Scientist: A glutamine on an exposed strand of human proteasome assembly chaperone 3 lies at the heart of this nanobody's site. Numbering is sequential along each chain, with no antibody scheme.

Target: MEDTPLVISKQKTEVVCGVPTQVVCTAFSSHILVVVTQFGKMGTLVSLEPSSVASDVSKPVLTTKVLLGQDEPLIHVFAKNLVAFVSQEAGNRAVLLAVAVKDKSMEGLKALREVIRVCQVW

Starting nanobody: EVQLVESGGGVVQPGRSLRLSCAASGFTLSDSLMHWVRQAPGKGLEWIGNILNGDFIAYNPSLKSLVTISRDDSTNTLYLQMNSLRAEDTAIYYCARVPLTFGGTVVETRLYWGKGTLVTVSS

This is the structural model for those sequences.
């Protein structure tokens, strides 16, 4: 116990578009892990990494890759809109997003971003 | 009282496999988000993967082909199988628990860890 690492996690449950949704954020050395889950499901795992070949250091390019789940264009756009600000604010650390929500509307997206912001650990 | 006891570490040769165990008491593994993490000498914590509800397992992309997480609910034990071990896999390995809560307020939780188990990969 006395020599164990200290890692802080923040979590909150919010009803988003009628569905209880839990957000859990945890900061590790090289990654920010963001979990957005409904009823304990992890859904799709997406890696968001800043590109080393960005032409403008103030606007790094984020590369998304689906690591688990169905790889469709909508999930890439949704993931970028949901957590790009996390990578930017965390000194361009990579974000590992586990997301299990069905409603990907703009209304739901805005609500989820606000929950992620109150769970800030970066 | 919540306890996590990691075991199965030791000295192994490069290229070999090793299975680590995490015996849990004071809570049911299926009710928590469980992580495997490691800390190499002089480095920060590296996330290896997690498991939720027994059905959903996620891995650090850089380690995905090398590790497998599993759980035995009858013994309340979490496992980490590691294959093709390399010198850079030398680290203290921890299992960690994040209790899931269902509340409208933000909950800050210090992750609960065991003492870890040392894996040394050396010829």
């Amino acid at each position: 116990m006395e020599d164990t690492p200290l890692v802080i996690s923040k979590q909150k449950t919010e009803v988003v578009c009628g569905v209880p949704t839990q957000v859990v954020c945890t900061a590790f050395s090289s990654h920010i892990l963001v979990v957005v889950t409904q009823f304990g499901k992890m859904g799709t795992l997406v890696s968001l990494e800043p590109s080393s070949v960005a032409s403008d250091v103030s606007k790094p390019v984020l590369t998304t890759k689906v690591l688990l789940g169905q790889d469709e264009p909508l999930i890439h756009v949704f993931a970028k809109n949901l957590v790009a600000f996390v990578s930017q604010e965390a000194g361009n650390r990579a974000v590992l997003l586990a997301v299990a929500v069905k409603d990907k509307s703009m209304e739901g997206l805005k609500a989820l971003r606000e929950v992620i912001r109150v769970c800030q650990v970066w | 009282e919540v306890q996590l006891v990691e075991s199965g570490g030791g000295v192994v040769q490069p290229g070999r496999s090793l299975r680590l165990s995490c015996a849990a008491s004071g809570f049911t593994l299926s009710d928590s988000l469980m992580h495997w993490v490691r800390q190499a000498p002089g480095k920060g914590l590296e996330w290896i993967g997690n498991i939720l509800n027994g059905d959903f397992i996620a891995y650090n992309p850089s380690l995905k082909s090398l590790v497998t997480i599993s759980r035995d609910d009858s013994t309340n034990t979490l496992y980490l199988q590691m294959n093709s071990l390399r010198a850079e896999d030398t680290a203290i390995y921890y299992c960690a628990r994040v209790p899931l809560t269902f509340g409208g307020t933000v909950v800050e939780t210090r992750l609960y860890w065991g003492k870890g188990t040392l894996v040394t990969v050396s010829s």

How do they meet?

Colleague: Every structure and every shift in binding here comes from computation, with no measurement to confirm it. The glutamine is target Q11. The binder's CDR3 runs alongside its strand, with G103, V107, T109 and L111 making backbone hydrogen bonds to target T13, Q11, S9 and V7, respectively. CDR2 meets target M42 and L45, while the binder's framework W47 rests against target F28, L33 and L96.

Scientist: Take N53H/T109L in the binder. N53 only grazes target G40, and T109 pairs with target S9. What happens?

Colleague: Predicted binding is essentially unchanged. H53 finds no lasting partner, and L109 keeps the pairing, presumably because a main-chain bond does not need threonine's hydroxyl. The starting design stays.

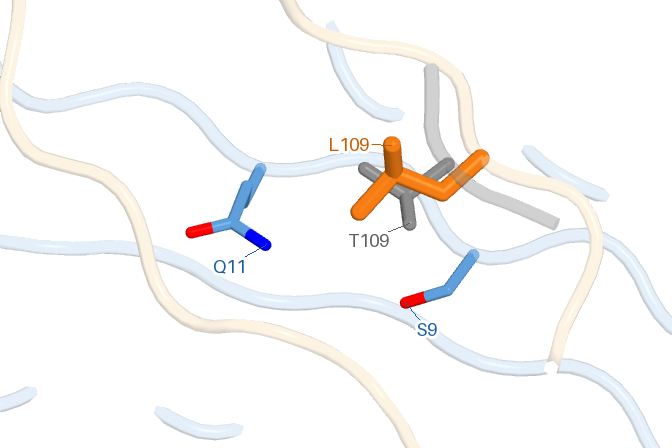
T109L is shown by target S9 and Q11, with the old side chain gray, the new one orange and target residues blue. Here and below, any dashes link polar atoms that lie close in one sampled model; the text goes by what most predictions agree on, which may be fewer bonds.

Scientist: What about T101L/V107D? T101 has backbone hydrogen bonds with target Q11 and Q22, plus a side-chain bond to Q11, and V107 pairs with Q11's backbone.

Colleague: It ranks about level with the start and is not kept. The backbone bonds survive, and L101 lies against target Q11 in place of the side-chain bond. Both positions seem to work mainly through the main chain.

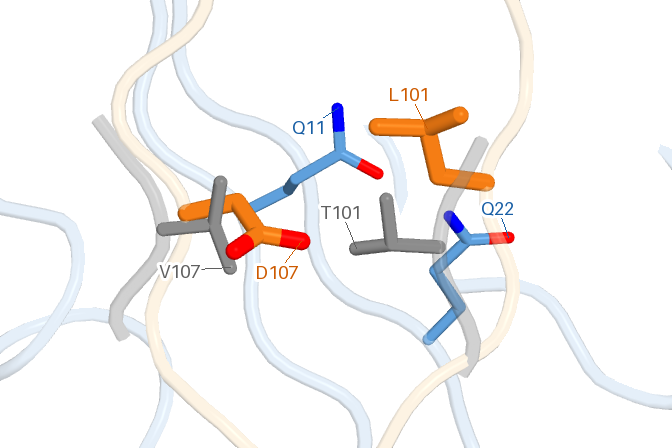
T101L/V107D is shown with target Q11 and Q22.

Scientist: And E108W/L111T? E108 lies against target I8 and K10, while L111 pairs with target V7 and touches V7 and S9.

Colleague: This is predicted to weaken binding slightly, so it is dropped. The model cannot place this binder reliably, which leaves no trustworthy contacts to explain the loss or pin it on either substitution.

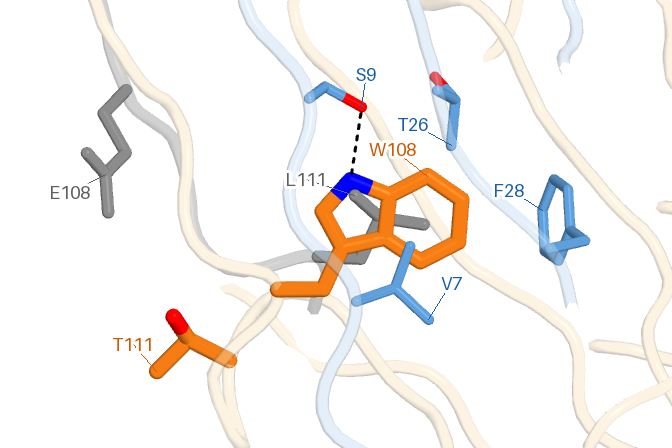
E108W/L111T appears near target V7, S9, T26 and F28, with the old binder overlaid on the new pose.

Scientist: T109S/R110Y changes the partner of target S9 and an arginine resting on target L6. How does it rank?

Colleague: About the same, so the start remains the best design so far. S109 preserves the backbone pairing, and Y110 covers target I8 as well as L6. An aromatic ring plausibly suits those aliphatic side chains, but the pair brings no net gain.

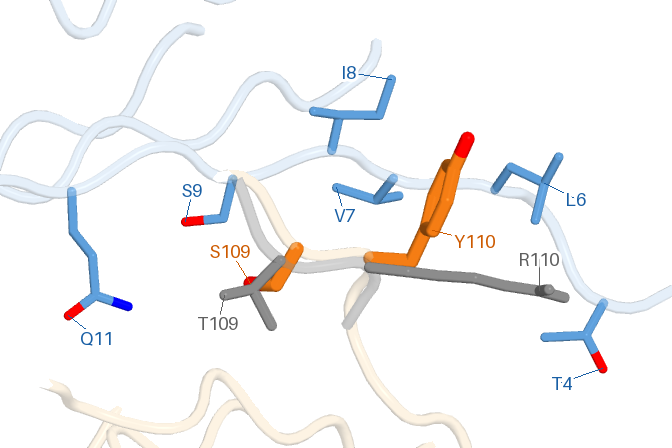
T109S/R110Y is shown along target L6, V7, I8 and S9.

Scientist: In F102H/L111I, the phenylalanine only brushes target T13 and Q22, and the leucine is the one paired with target V7. What follows?

Colleague: Predicted binding hardly moves, and neither substitution is retained. H102 skims target T13. I111 still touches target V7 but loses the backbone bond and the S9 contact, suggesting that this end of the pairing has some give.

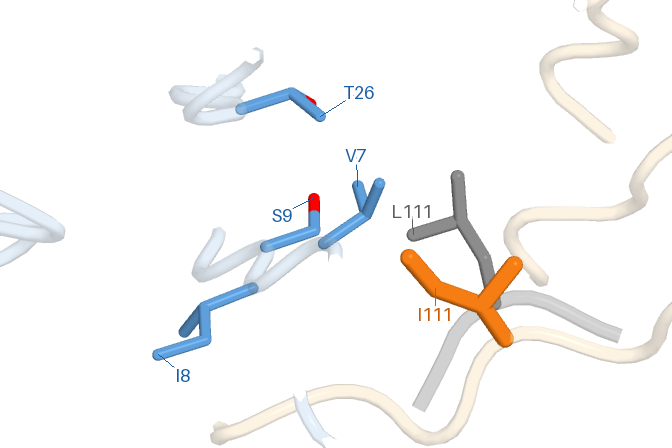
L111I is shown beside target V7, I8, S9 and T26.

Scientist: What does N53H/L111F do, replacing the asparagine near target G40 and the leucine on target V7 and S9?

Colleague: The variant is predicted to bind more weakly and is discarded. Its placement is too uncertain for contacts to be read. Since N53H also appears in a neutral variant, suspicion falls on the bulky ring at 111, though that is an inference.

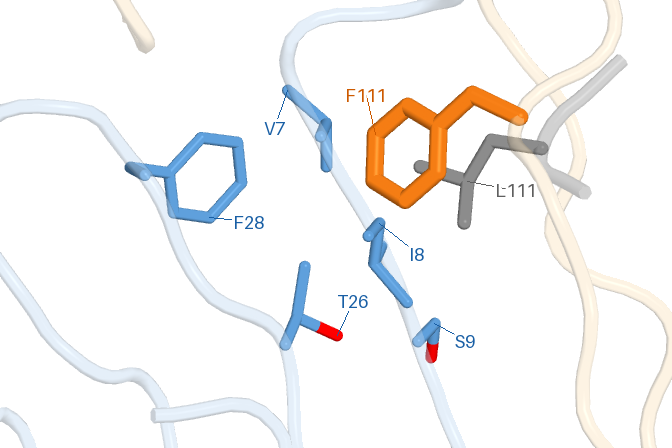
L111F is shown with target V7, S9, T26 and F28.

Scientist: And N53F/L111N, starting from those same contacts with target G40, V7 and S9?

Colleague: It ranks alongside the start, which stays. F53 reaches target T37 and G40. N111 keeps the pairing and packing with target V7 and adds a side-chain hydrogen bond to its backbone. A polar residue of roughly leucine's shape apparently fits, although the two substitutions could offset each other.

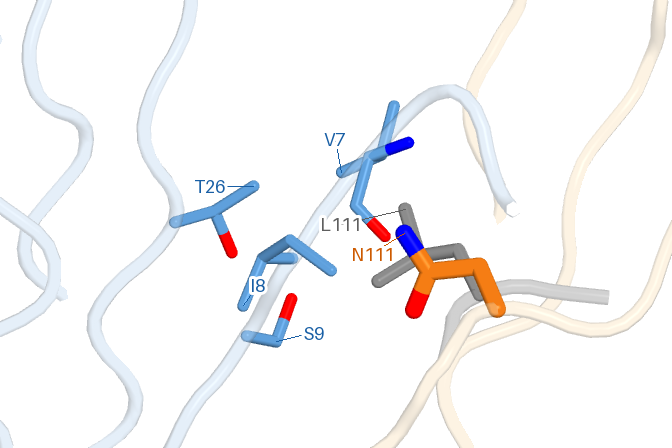
L111N appears next to target V7, I8, S9 and T26.

Scientist: E108V alone removes the glutamate lying across target I8 and K10. What is the effect?

Colleague: Predicted binding is about unchanged, so E108 stays. V108 touches target K10 but no longer I8. A negative charge beside that lysine seems to contribute little.

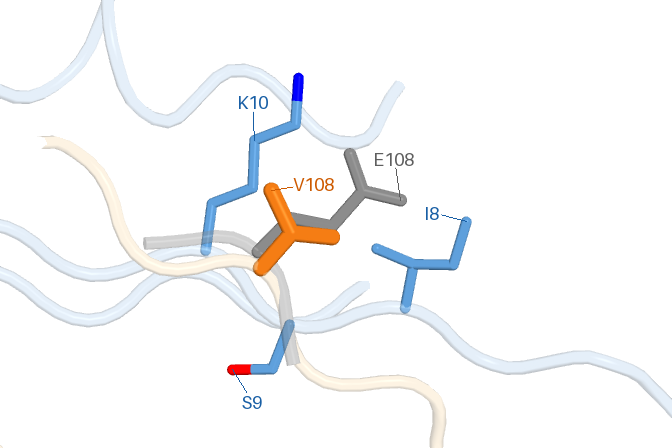
E108V is shown against target I8, S9 and K10.

Scientist: How about T101H/R110V, where T101 hydrogen-bonds to target Q11 and Q22, and R110 leans on target L6?

Colleague: There is no clear change in rank, and the pair is set aside. H101 holds the backbone bonds and rests on target Q11, while V110 only skims target L6, V7 and I8. Close packing from position 110 therefore looks dispensable.

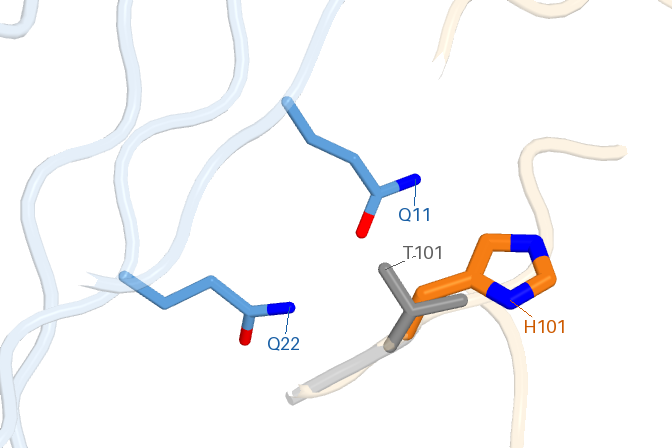
T101H is shown beside target Q11 and Q22.

Scientist: E108T puts a small polar residue where glutamate meets target I8 and K10. How does that fare?

Colleague: It too ranks about level and is not adopted. Like valine, threonine keeps only the contact with target K10, supporting the idea that the charge is optional.

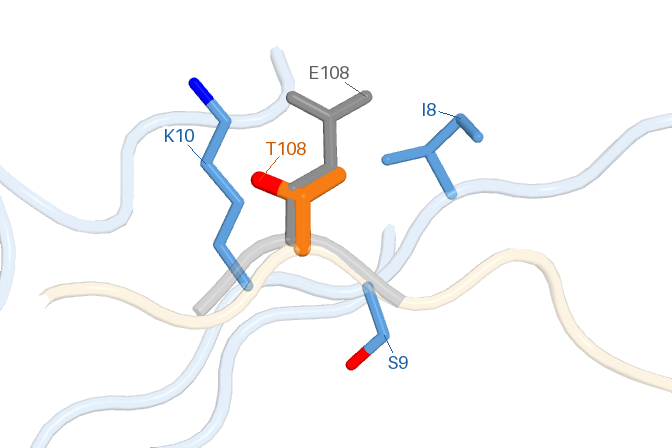
E108T appears with target I8, S9 and K10.

Scientist: G54S changes a CDR2 glycine that has no consistent contact with the target. What is predicted?

Colleague: It is predicted to strengthen binding greatly, and this becomes the best design so far. S54 has no consistent contact either, so the contacts do not explain the gain. Serine is less flexible than glycine and might steady the loop, but that is conjecture.

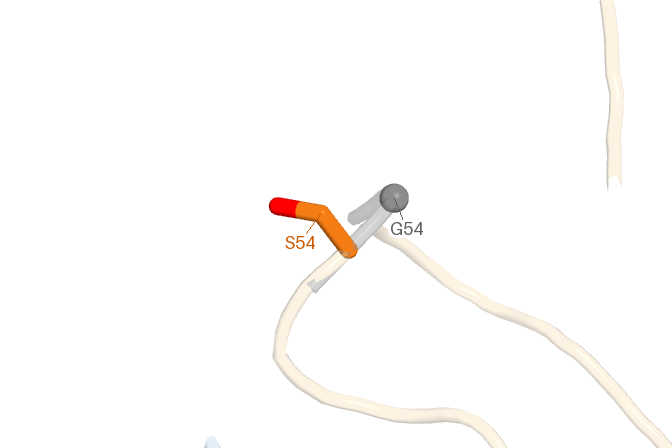
G54S is shown with no target residue near enough to draw.

Scientist: With S54 carried forward, what about G103Y? That glycine pairs with the backbone of target T13.

Colleague: Predicted binding is much the same as with G54S alone, so glycine stays. Y103 keeps the bond to target T13, and its ring gains no contact, which may be why it adds nothing.

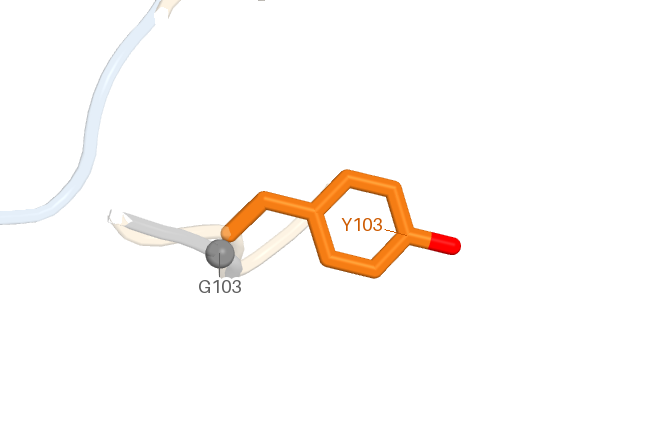
G103Y is shown without target residues, none being within drawing range.

Scientist: Consider L33Y/T101N. Binder L33, in CDR1, just reaches target V24, and T101 bonds to target Q11 and Q22.

Colleague: That variant ranks slightly higher, and both substitutions join G54S. Y33 hydrogen-bonds to target Q22 and lies against Q22 and V24, while N101 keeps the backbone bonds and rests on target Q11. Tyrosine's ring and hydroxyl plausibly suit this partly polar patch, but neither substitution is tested alone.

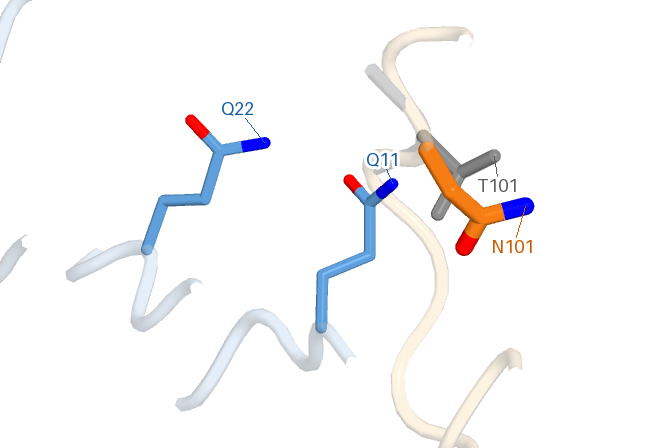
T101N is shown next to target Q11 and Q22.

Scientist: On that background, what does A58I/F102Q do? A58 touches target L45, and F102 has only glancing contact with target T13 and Q22.

Colleague: Predicted binding is improved, making this the best design so far. I58 nestles among target L33, M42, L45 and L96, while Q102 merely brushes target T13. Fuller occupation of a hydrophobic patch is the likely reason, though a contribution from F102Q cannot be excluded.

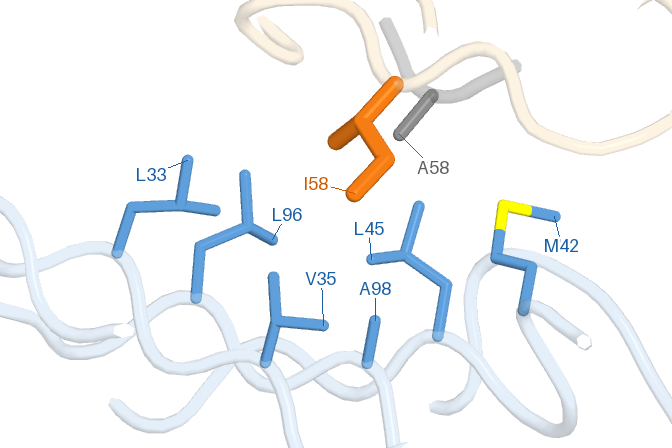
A58I is shown among target L33, V35, M42, L45, L96 and A98.

Scientist: And Y59I/L111V? Y59 grazes target L96, while L111 pairs with and rests on target V7.

Colleague: Predicted binding is sharply reduced, so both are rejected. I59 has no stable target contact, and V111 loses the backbone bond, barely reaching target V7 and S9. Binder Y33 also loses its bond to target Q22. A loosened strand may contribute, but I111 loses the same pairing in a neutral variant, so removing Y59 may matter too, perhaps by unsettling CDR2.

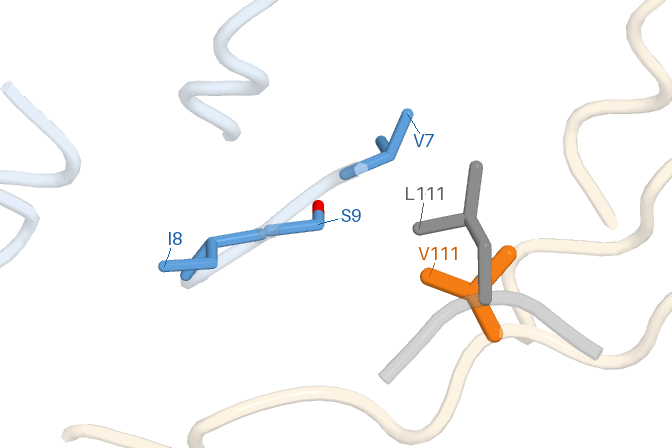
L111V is shown beside target V7, I8 and S9.

Scientist: What of F56W/G104E? F56 sits against target V35, G40, K41 and M42, and G104 makes a backbone hydrogen bond with target K12.

Colleague: It is predicted to bind more weakly and is not kept. W56 trades target G40 for T37, and E104 retains the bond. Binder E108 gains a salt bridge to target K10, but I58 loses target L33, and binder W113 loses target V7. The larger ring or the loss of a flexible glycine may disturb packing elsewhere, and this variant cannot separate them.

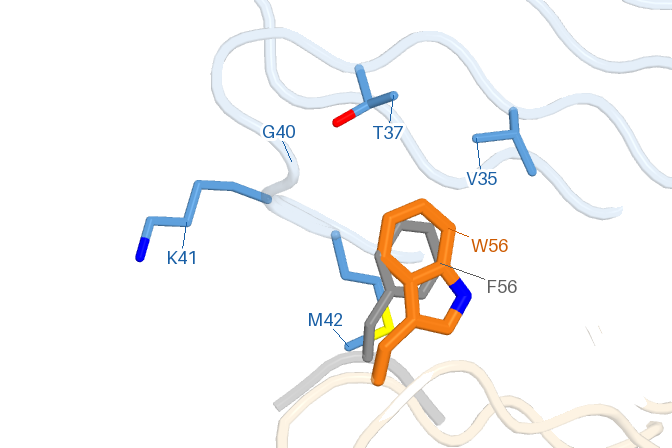
F56W is shown amid target V35, T37, G40, K41 and M42.

Scientist: Which design comes out best overall?

Colleague: The one carrying L33Y/G54S/A58I/T101N/F102Q. It is predicted to bind far more tightly than the start, with a confidently modelled interface.

Final nanobody: EVQLVESGGGVVQPGRSLRLSCAASGFTLSDSYMHWVRQAPGKGLEWIGNILNSDFIIYNPSLKSLVTISRDDSTNTLYLQMNSLRAEDTAIYYCARVPLNQGGTVVETRLYWGKGTLVTVSS

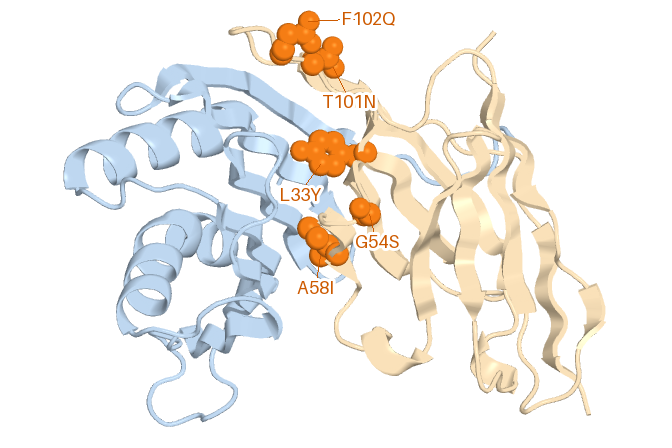
The whole final complex has the target pale blue, the binder pale orange and side chains that differ from the start as orange spheres.

Scientist: So what does this target want from a binder?

Colleague: The predictions favor a CDR3 that pairs its backbone with the target strand from V7 to T13, centred on Q11. Side chains at binder 101, 103, 107 and 109 can vary while those bonds hold. They also favor hydrophobic coverage of the neighbouring surface: aromatic W47 on target F28, F56 on target V35 and M42, and aliphatic I58 among target L33, M42, L45 and L96. Binder Y33 offers a ring and a hydroxyl to target V24 and Q22. Serine is strongly preferred to glycine at binder 54, despite having no steady target contact.

Leucine is the prudent choice at binder 111. Isoleucine and asparagine appear tolerated, whereas variants with threonine, phenylalanine or valine rank lower, each alongside another substitution. Above all, the predictions argue against Y59I/L111V, and also against enlarging F56 while replacing G104.